Interviewer: The target is a sterol carrier protein domain-containing protein from Janibacter.

Target sequence: MRLVDLPTAVAERGHAADLDVVVLVHDDVLEDTAGTWRWTARDGVGALTRTDEPAEVTLGIGDLGAVWLGGQTLGARHAAGYVTQQRPGAVAELDAALRTPVGPTTTIDF

Starting minibinder: SPYVVIFIPKGIFLVEEEDLDNPEEVFEELSEYMKKGPATIFGGNYEIRFEPGEVEEKKEKFLELFEKIKELLRRR

Backbone model:
């Protein structure tokens, strides 16, 4: 079990499509994660770097957590009002890149 | 590939299949961080929040979660 920062978590997970999207993280749930990031992926490898480019998607760390393992989509969270899309198509591009080969199909009740 | 991700103020815990063989060790390490702030656990469709004061109260639920995840990995 390892504790990592957000850029490291992005670099260590797979990406199912190429990506180049600017993301504004609007909350401070993770220390030092609020602000604007350029999220890129090529040949299955992602990277997250600070940028001053205009945001194309705005979301919180909870939105990233909810989609990280394929349980939810940013598209669904956008429709529910949790995610803001400034550039049309940007949320769909993120979802395509973050898609897992096998999504969860079972809900476990607590 | 992690099977559980845990978001805390200090970062993201990546919990992999090998870690599920020792769920009490995972809980013990996580509990030190949960004393300082809330933690949110994501795994599949789960979203479970622990407040700092809930650590011991929810230990059994935590261990139950990892047993269920292990069972799902065996079934396909």
């Amino acid at each position: 079990m390892r504790l990592v920062d957000l850029p490291t978590a992005v670099a260590e997970r797979g990406h199912a499509a190429d990506l180049d999207v600017v993301v504004l993280v609007h909350d401070d749930v993770l220390e030092d994660t609020a602000g604007t990031w350029r999220w890129t992926a090529r040949d299955g490898v992602g990277a997250l770097t600070r940028t001053d480019e205009p945001a194309e998607v705005t979301l919180g760390i909870g939105d990233l957590g909810a989609v990280w393992l394929g349980g939810q989509t940013l598209g669904a969270r956008h429709a529910a009002g949790y995610v803001t899309q400034q550039r049309p198509g940007a949320v769909a591009e993120l979802d395509a890149a973050l898609r897992t080969p096998v999504g969860p199909t079972t809900t476990i009740d607590f | 590939s992690p099977y559980v991700v845990i978001f805390i103020p200090k970062g993201i815990f990546l919990v992999e299949e090998e870690d599920l063989d020792n769920p009490e060790e995972v809980f013990e390490e996580l509990s030190e961080y949960m004393k300082k702030g809330p933690a949110t656990i994501f795994g599949g469709n789960y979203e479970i929040r622990f407040e700092p004061g809930e650590v011991e109260e929810k230990k059994e639920k935590f261990l139950e979660l990892f047993e269920k995840i292990k069972e799902l990995l065996r079934r396909r």

Designer: Every structure and binding outcome here is predicted, and none is measured.

Interviewer: The first mutant makes the binder swaps Pro9Val, Phe42Val and Lys61Val. Pro9 shares a backbone hydrogen bond with target Glu31, Phe42 covers target Gly65 and Ala66, and Lys61 has no stable contact.

Designer: This is expected to hurt, so the start remains the working design. No reliable binding pose emerges. Valine may be too short at 42, but the swaps' effects can't be separated.

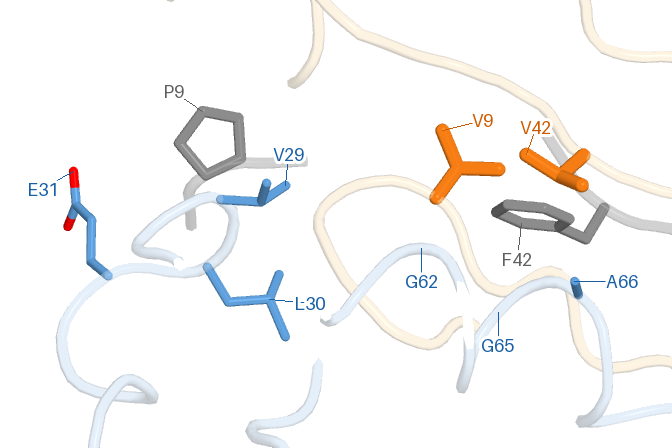
Phe42Val and Pro9Val are overlaid on the earlier pose near target Glu31, Gly65 and Ala66, with old side chains gray, new ones orange and target residues blue. Each close-up shows one of several predicted models, with close polar atoms joined by dashes; the discussion ignores those that don't recur across predictions.

Interviewer: What about Met34Phe, in the second helix, where methionine makes no lasting target contact?

Designer: It is expected to help, and is carried forward. Phenylalanine makes none either. Binder Phe13 gains target Arg2 and binder Leu30 gains target Met1, while binder Tyr33 leaves target Leu3, suggesting an indirect effect.

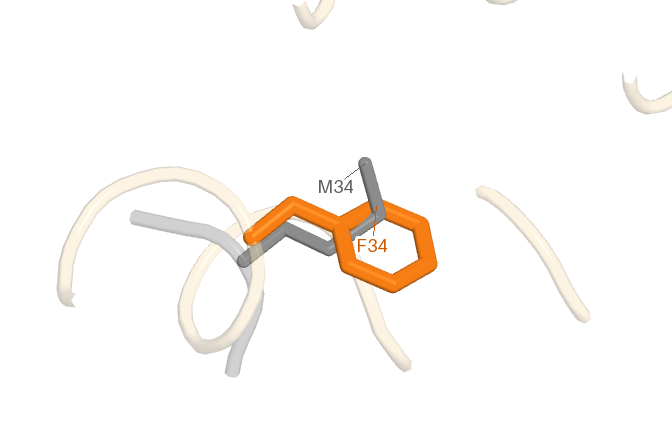
Met34Phe appears with no target residue close enough to draw.

Interviewer: Next come Val5Leu, Phe13Ala and Thr40Leu, all on strands. Val5 touches target Leu69, Phe13 spans target Met1 through Leu3, and Thr40 lacks a steady partner.

Designer: These are expected to help greatly, and join the working design. Leu5 adds target Trp68, Ala13 keeps only Met1, and Leu40 reaches target Val29. Binder Arg49 also gains a salt bridge to target Asp28. The leucines may extend hydrophobic packing, though no swap earns individual credit.

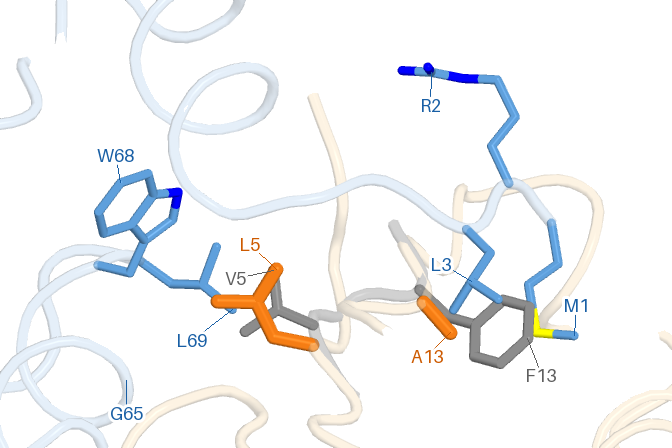
Phe13Ala and Val5Leu appear with target Met1, Leu3, Trp68 and Leu69.

Interviewer: And Leu14Tyr, Val26Ile and Glu47Trp? Leu14 pairs backbones with target Arg2 and touches target Val4, Val26 meets target Met1, and Glu47 has no regular contact.

Designer: They are expected to hurt, and are dropped. Tyr14 loses the backbone bond, and binder Val15 and Asp19 release Met1. Perhaps the ring disturbs strand pairing.

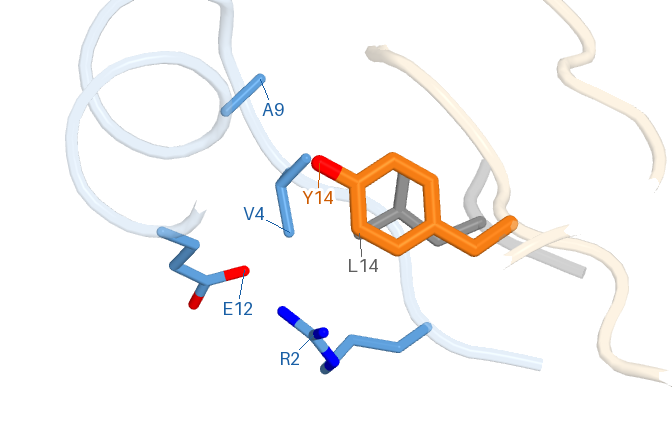
Leu14Tyr is shown beside target Arg2 and Val4.

Interviewer: How about Ile12Phe? This second-strand isoleucine bonds to the backbone of target Val4 and nestles against target Leu6 and Leu30.

Designer: Expect it to hurt badly. The ring reaches further, to target Ala9 and Ile61, but binder Pro9 loses its bond to target Glu31. The extra bulk probably displaces that loop.

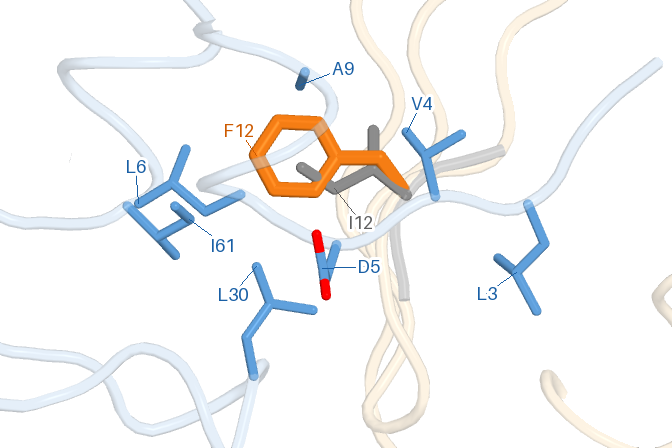
Ile12Phe sits among target Val4, Leu6, Ala9, Leu30 and Ile61.

Interviewer: Then Tyr3Glu, Val4Ile and Glu29Gln? Binder Tyr3 and Val4 graze target Leu69, Tyr3 also brushes target Pro104, and Glu29 rests on target Met1.

Designer: This mutant is expected to help, and becomes the working design. Glu3 and Ile4 still graze Leu69 and Gln29 keeps Met1, so the contacts don't explain the gain.

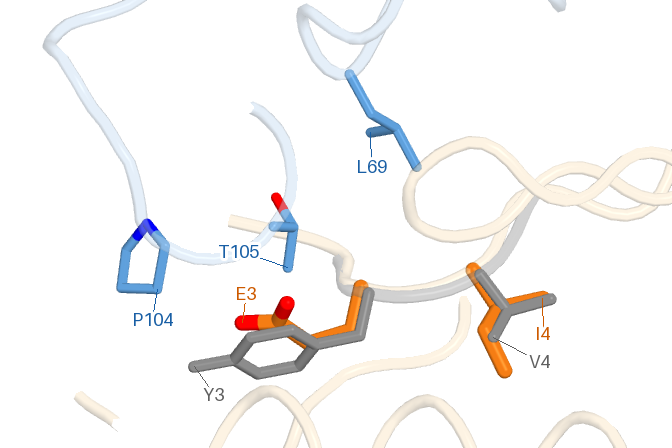
Tyr3Glu and Val4Ile are drawn with target Leu69, Pro104 and Thr105.

Interviewer: What of Pro9Ala, Lys10Ile and Gln29Glu? The old residues contact target Glu31, Leu3 and Met1, respectively.

Designer: Together they are expected to hurt severely, leaving the pose uncertain. Earlier designs dock with Glu29, so the loop swaps seem likelier causes, perhaps through losing proline's rigidity.

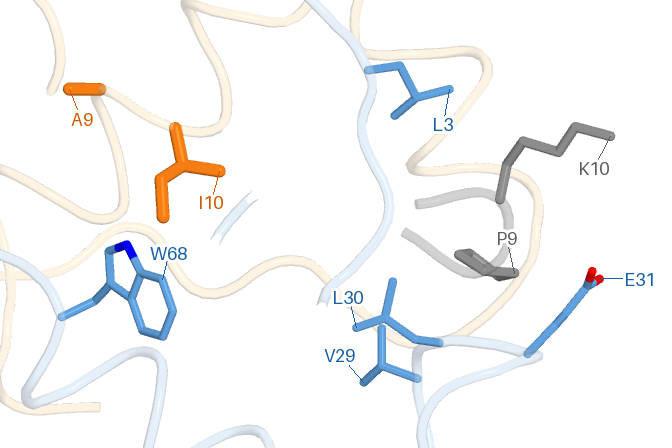
Pro9Ala and Lys10Ile are overlaid on the earlier pose near target Leu3 and Glu31.

Interviewer: Consider Ile8Val, Phe42Trp and Leu73Ala. Ile8 touches target Leu3, Phe42 lies over target Gly62, Gly65 and Ala66, and Leu73 has no stable contact.

Designer: These are expected to hurt considerably. Trp42 hydrogen-bonds to Gly62's backbone, but Val8 only skims Leu3, and binder Phe7 and Leu40 lose target Leu30 and Val29, respectively. Lost packing may outweigh the new bond.

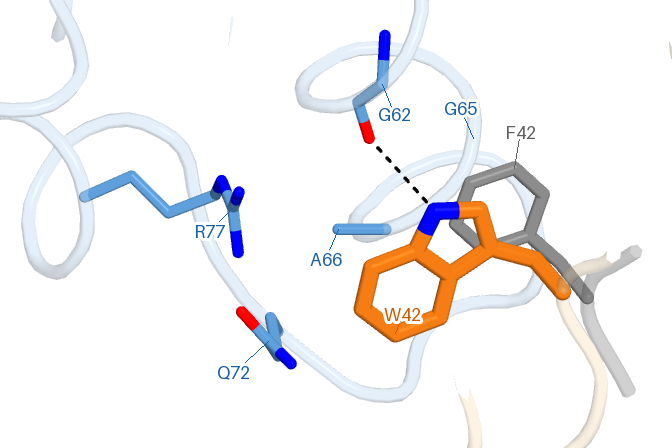
Phe42Trp faces target Gly62, Gly65 and Ala66.

Interviewer: And Ile8Ser alone, at that first-strand contact with target Leu3?

Designer: It too is expected to hurt a lot. Serine merely brushes target Val29 and Leu30, and is probably too small and polar to cover Leu3.

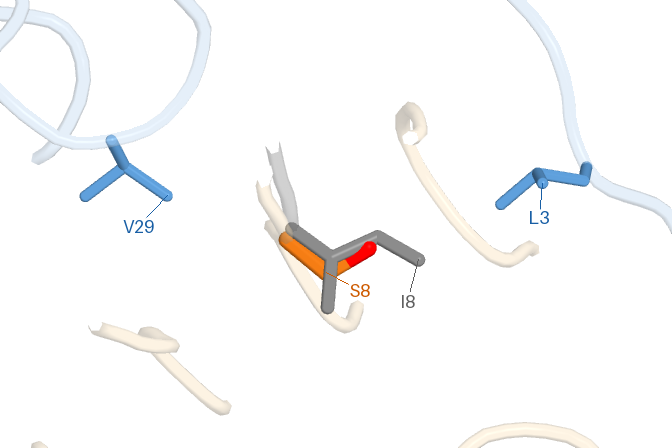
Ile8Ser appears with target Leu3 and Val29.

Interviewer: What about Glu3His, where glutamate grazes target Leu69?

Designer: That is expected to hurt, so Glu3 stays. Histidine makes the same faint contact, leaving the cause unclear.

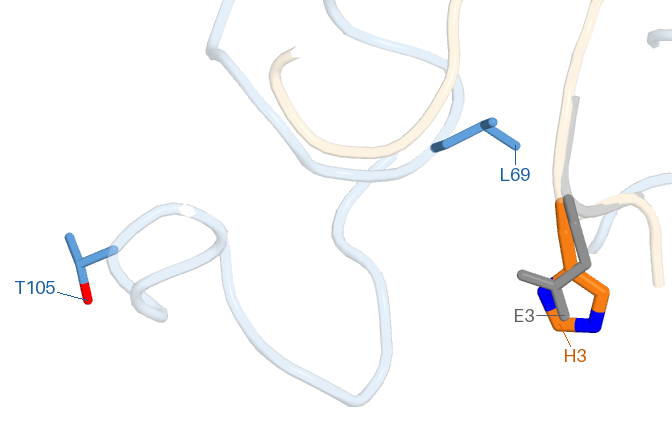
Glu3His is shown near target Leu69 and Thr105.

Interviewer: Take Ile8Gln, Leu72Tyr and Arg76Trp. Ile8 meets target Leu3, Leu72 lacks a steady partner, and the terminal Arg76 leans on target Pro104.

Designer: The set is expected to hurt greatly, and gives no dependable pose. A polar residue at 8 may contribute, as serine suggests.

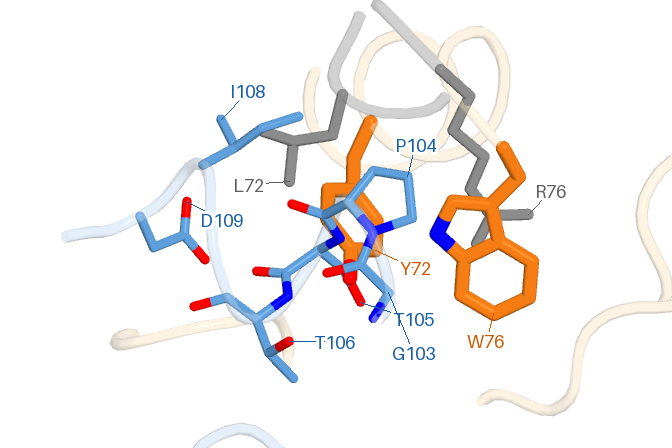
Leu72Tyr and Arg76Trp are overlaid on the earlier pose near target Pro104 and Thr105.

Interviewer: How do Gly11Asp, Val15Phe and Phe42Met fare? Gly11 skims target Leu3, Val4 and Leu30, Val15 brushes target Met1, and Phe42 covers the target helix around Gly65.

Designer: They are expected to hurt badly, with no convincing placement. Larger residues might crowd the second strand, or methionine might replace the flat ring poorly.

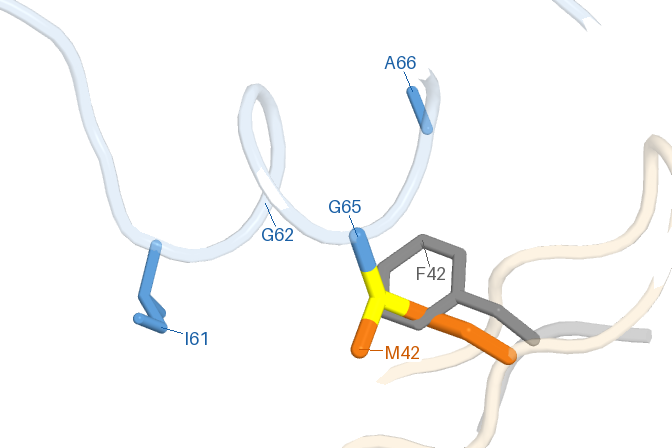
Phe42Met is drawn with target Ile61, Gly62, Gly65 and Ala66.

Interviewer: And Phe7Ala, Ile8Trp and Pro9Arg? Phe7 fits against target Leu30, Ile61 and Gly65, while Ile8 and Pro9 meet target Leu3 and Glu31.

Designer: Expect these to hurt substantially. Trp8 keeps Leu3, and Arg9 bonds to target Val29's backbone and forms a salt bridge with Glu31, but Ala7 hardly reaches the target. The new polar contacts probably can't replace the ring's packing.

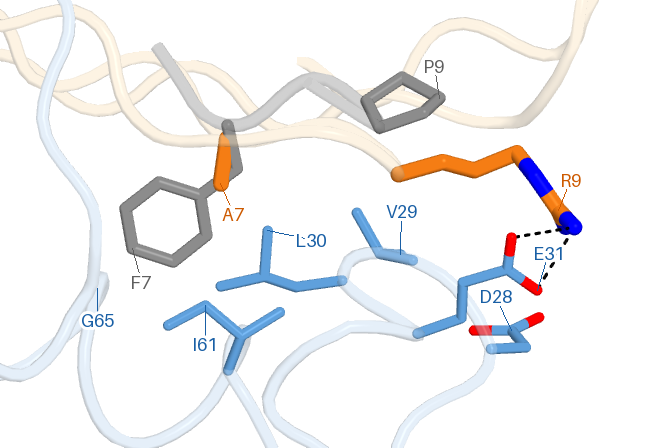
Pro9Arg and Phe7Ala appear with target Val29, Leu30, Glu31 and Ile61.

Interviewer: What happens with Ile12Glu, where isoleucine lies against target Leu6 and Leu30?

Designer: It is expected to hurt severely. Glutamate keeps the backbone bond to target Val4 and adds hydrogen bonds to target Thr33 and Leu6's backbone. However, it loses Leu30, and binder Pro9 loses its bond to target Glu31. A charge likely suits this greasy patch poorly.

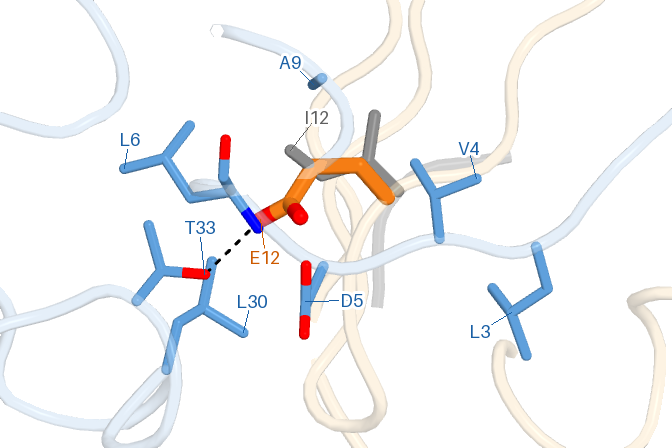
Ile12Glu sits among target Val4, Leu6, Leu30 and Thr33.

Interviewer: Then Tyr33Thr, Gly44Glu and Asn45Asp? Tyr33 lightly touches target Leu3, and the other two, in a loop, graze target Gly71.

Designer: They are expected to hurt greatly, and no clear pose results. Such faint contacts don't explain that, though the loop may need glycine's flexibility.

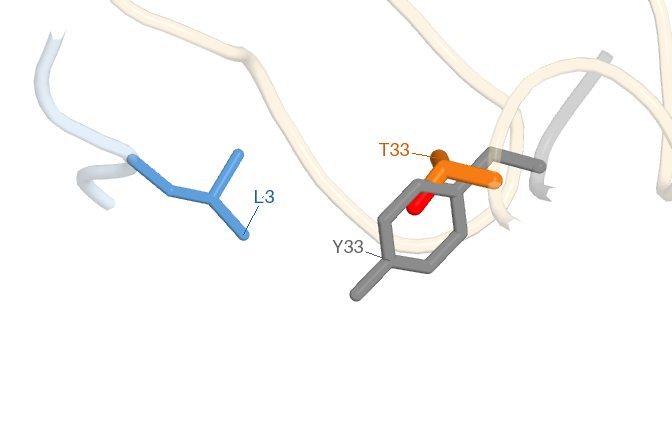
Tyr33Thr is overlaid on the earlier pose beside target Leu3.

Interviewer: What about Leu14Met, Asp19Asn and Arg75Gly? Leu14 and Asp19 bond to the backbones of target Arg2 and Met1, respectively, and Arg75 has no lasting contact.

Designer: This mutant is expected to hurt badly, and can't be placed reliably. The hold on the target's N-terminus may loosen, or glycine may fray the binder's third helix.

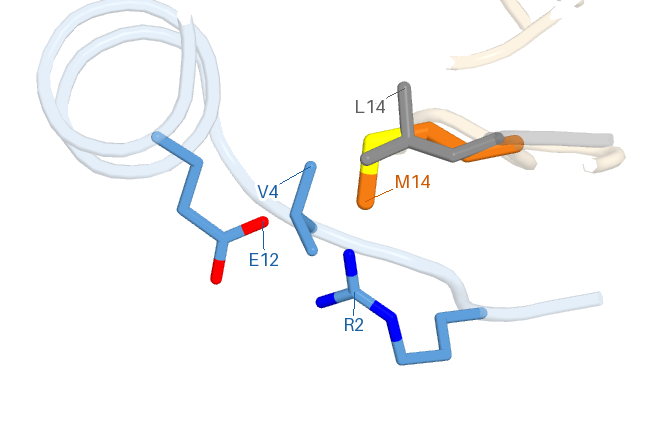
Leu14Met is overlaid on the earlier pose near target Arg2 and Val4.

Interviewer: Which design comes out best?

Designer: The one carrying Tyr3Glu, Val4Ile, Val5Leu, Phe13Ala, Glu29Gln, Met34Phe and Thr40Leu. It is predicted to be far better than the start, with a confidently modelled interface.

Final sequence: SPEILIFIPKGIALVEEEDLDNPEEVFEQLSEYFKKGPALIFGGNYEIRFEPGEVEEKKEKFLELFEKIKELLRRR

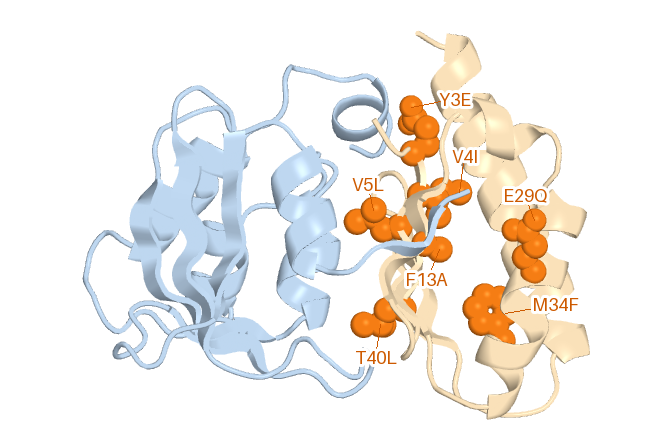
The final complex shows the target in pale blue and the binder in pale orange, with side chains changed from the start as orange spheres.

Interviewer: So what does this target want from a binder?

Designer: The predictions favor backbone pairing surrounded by well-fitted hydrophobic side chains. Binder Ile12 and Leu14 pair with target Val4 and Arg2, binder Pro9 with target Glu31, and binder Asp19 holds target Met1. Single swaps support isoleucine at binder positions 8 and 12, and phenylalanine at 34. Grouped swaps suggest, less firmly, phenylalanines at 7 and 42 against the target helix around Gly65, leucines at 5 and 40, and a small residue at 13.

They disfavor polar residues at 8, bulk or charge at 12, and trading hydrophobic packing for extra hydrogen bonds or salt bridges.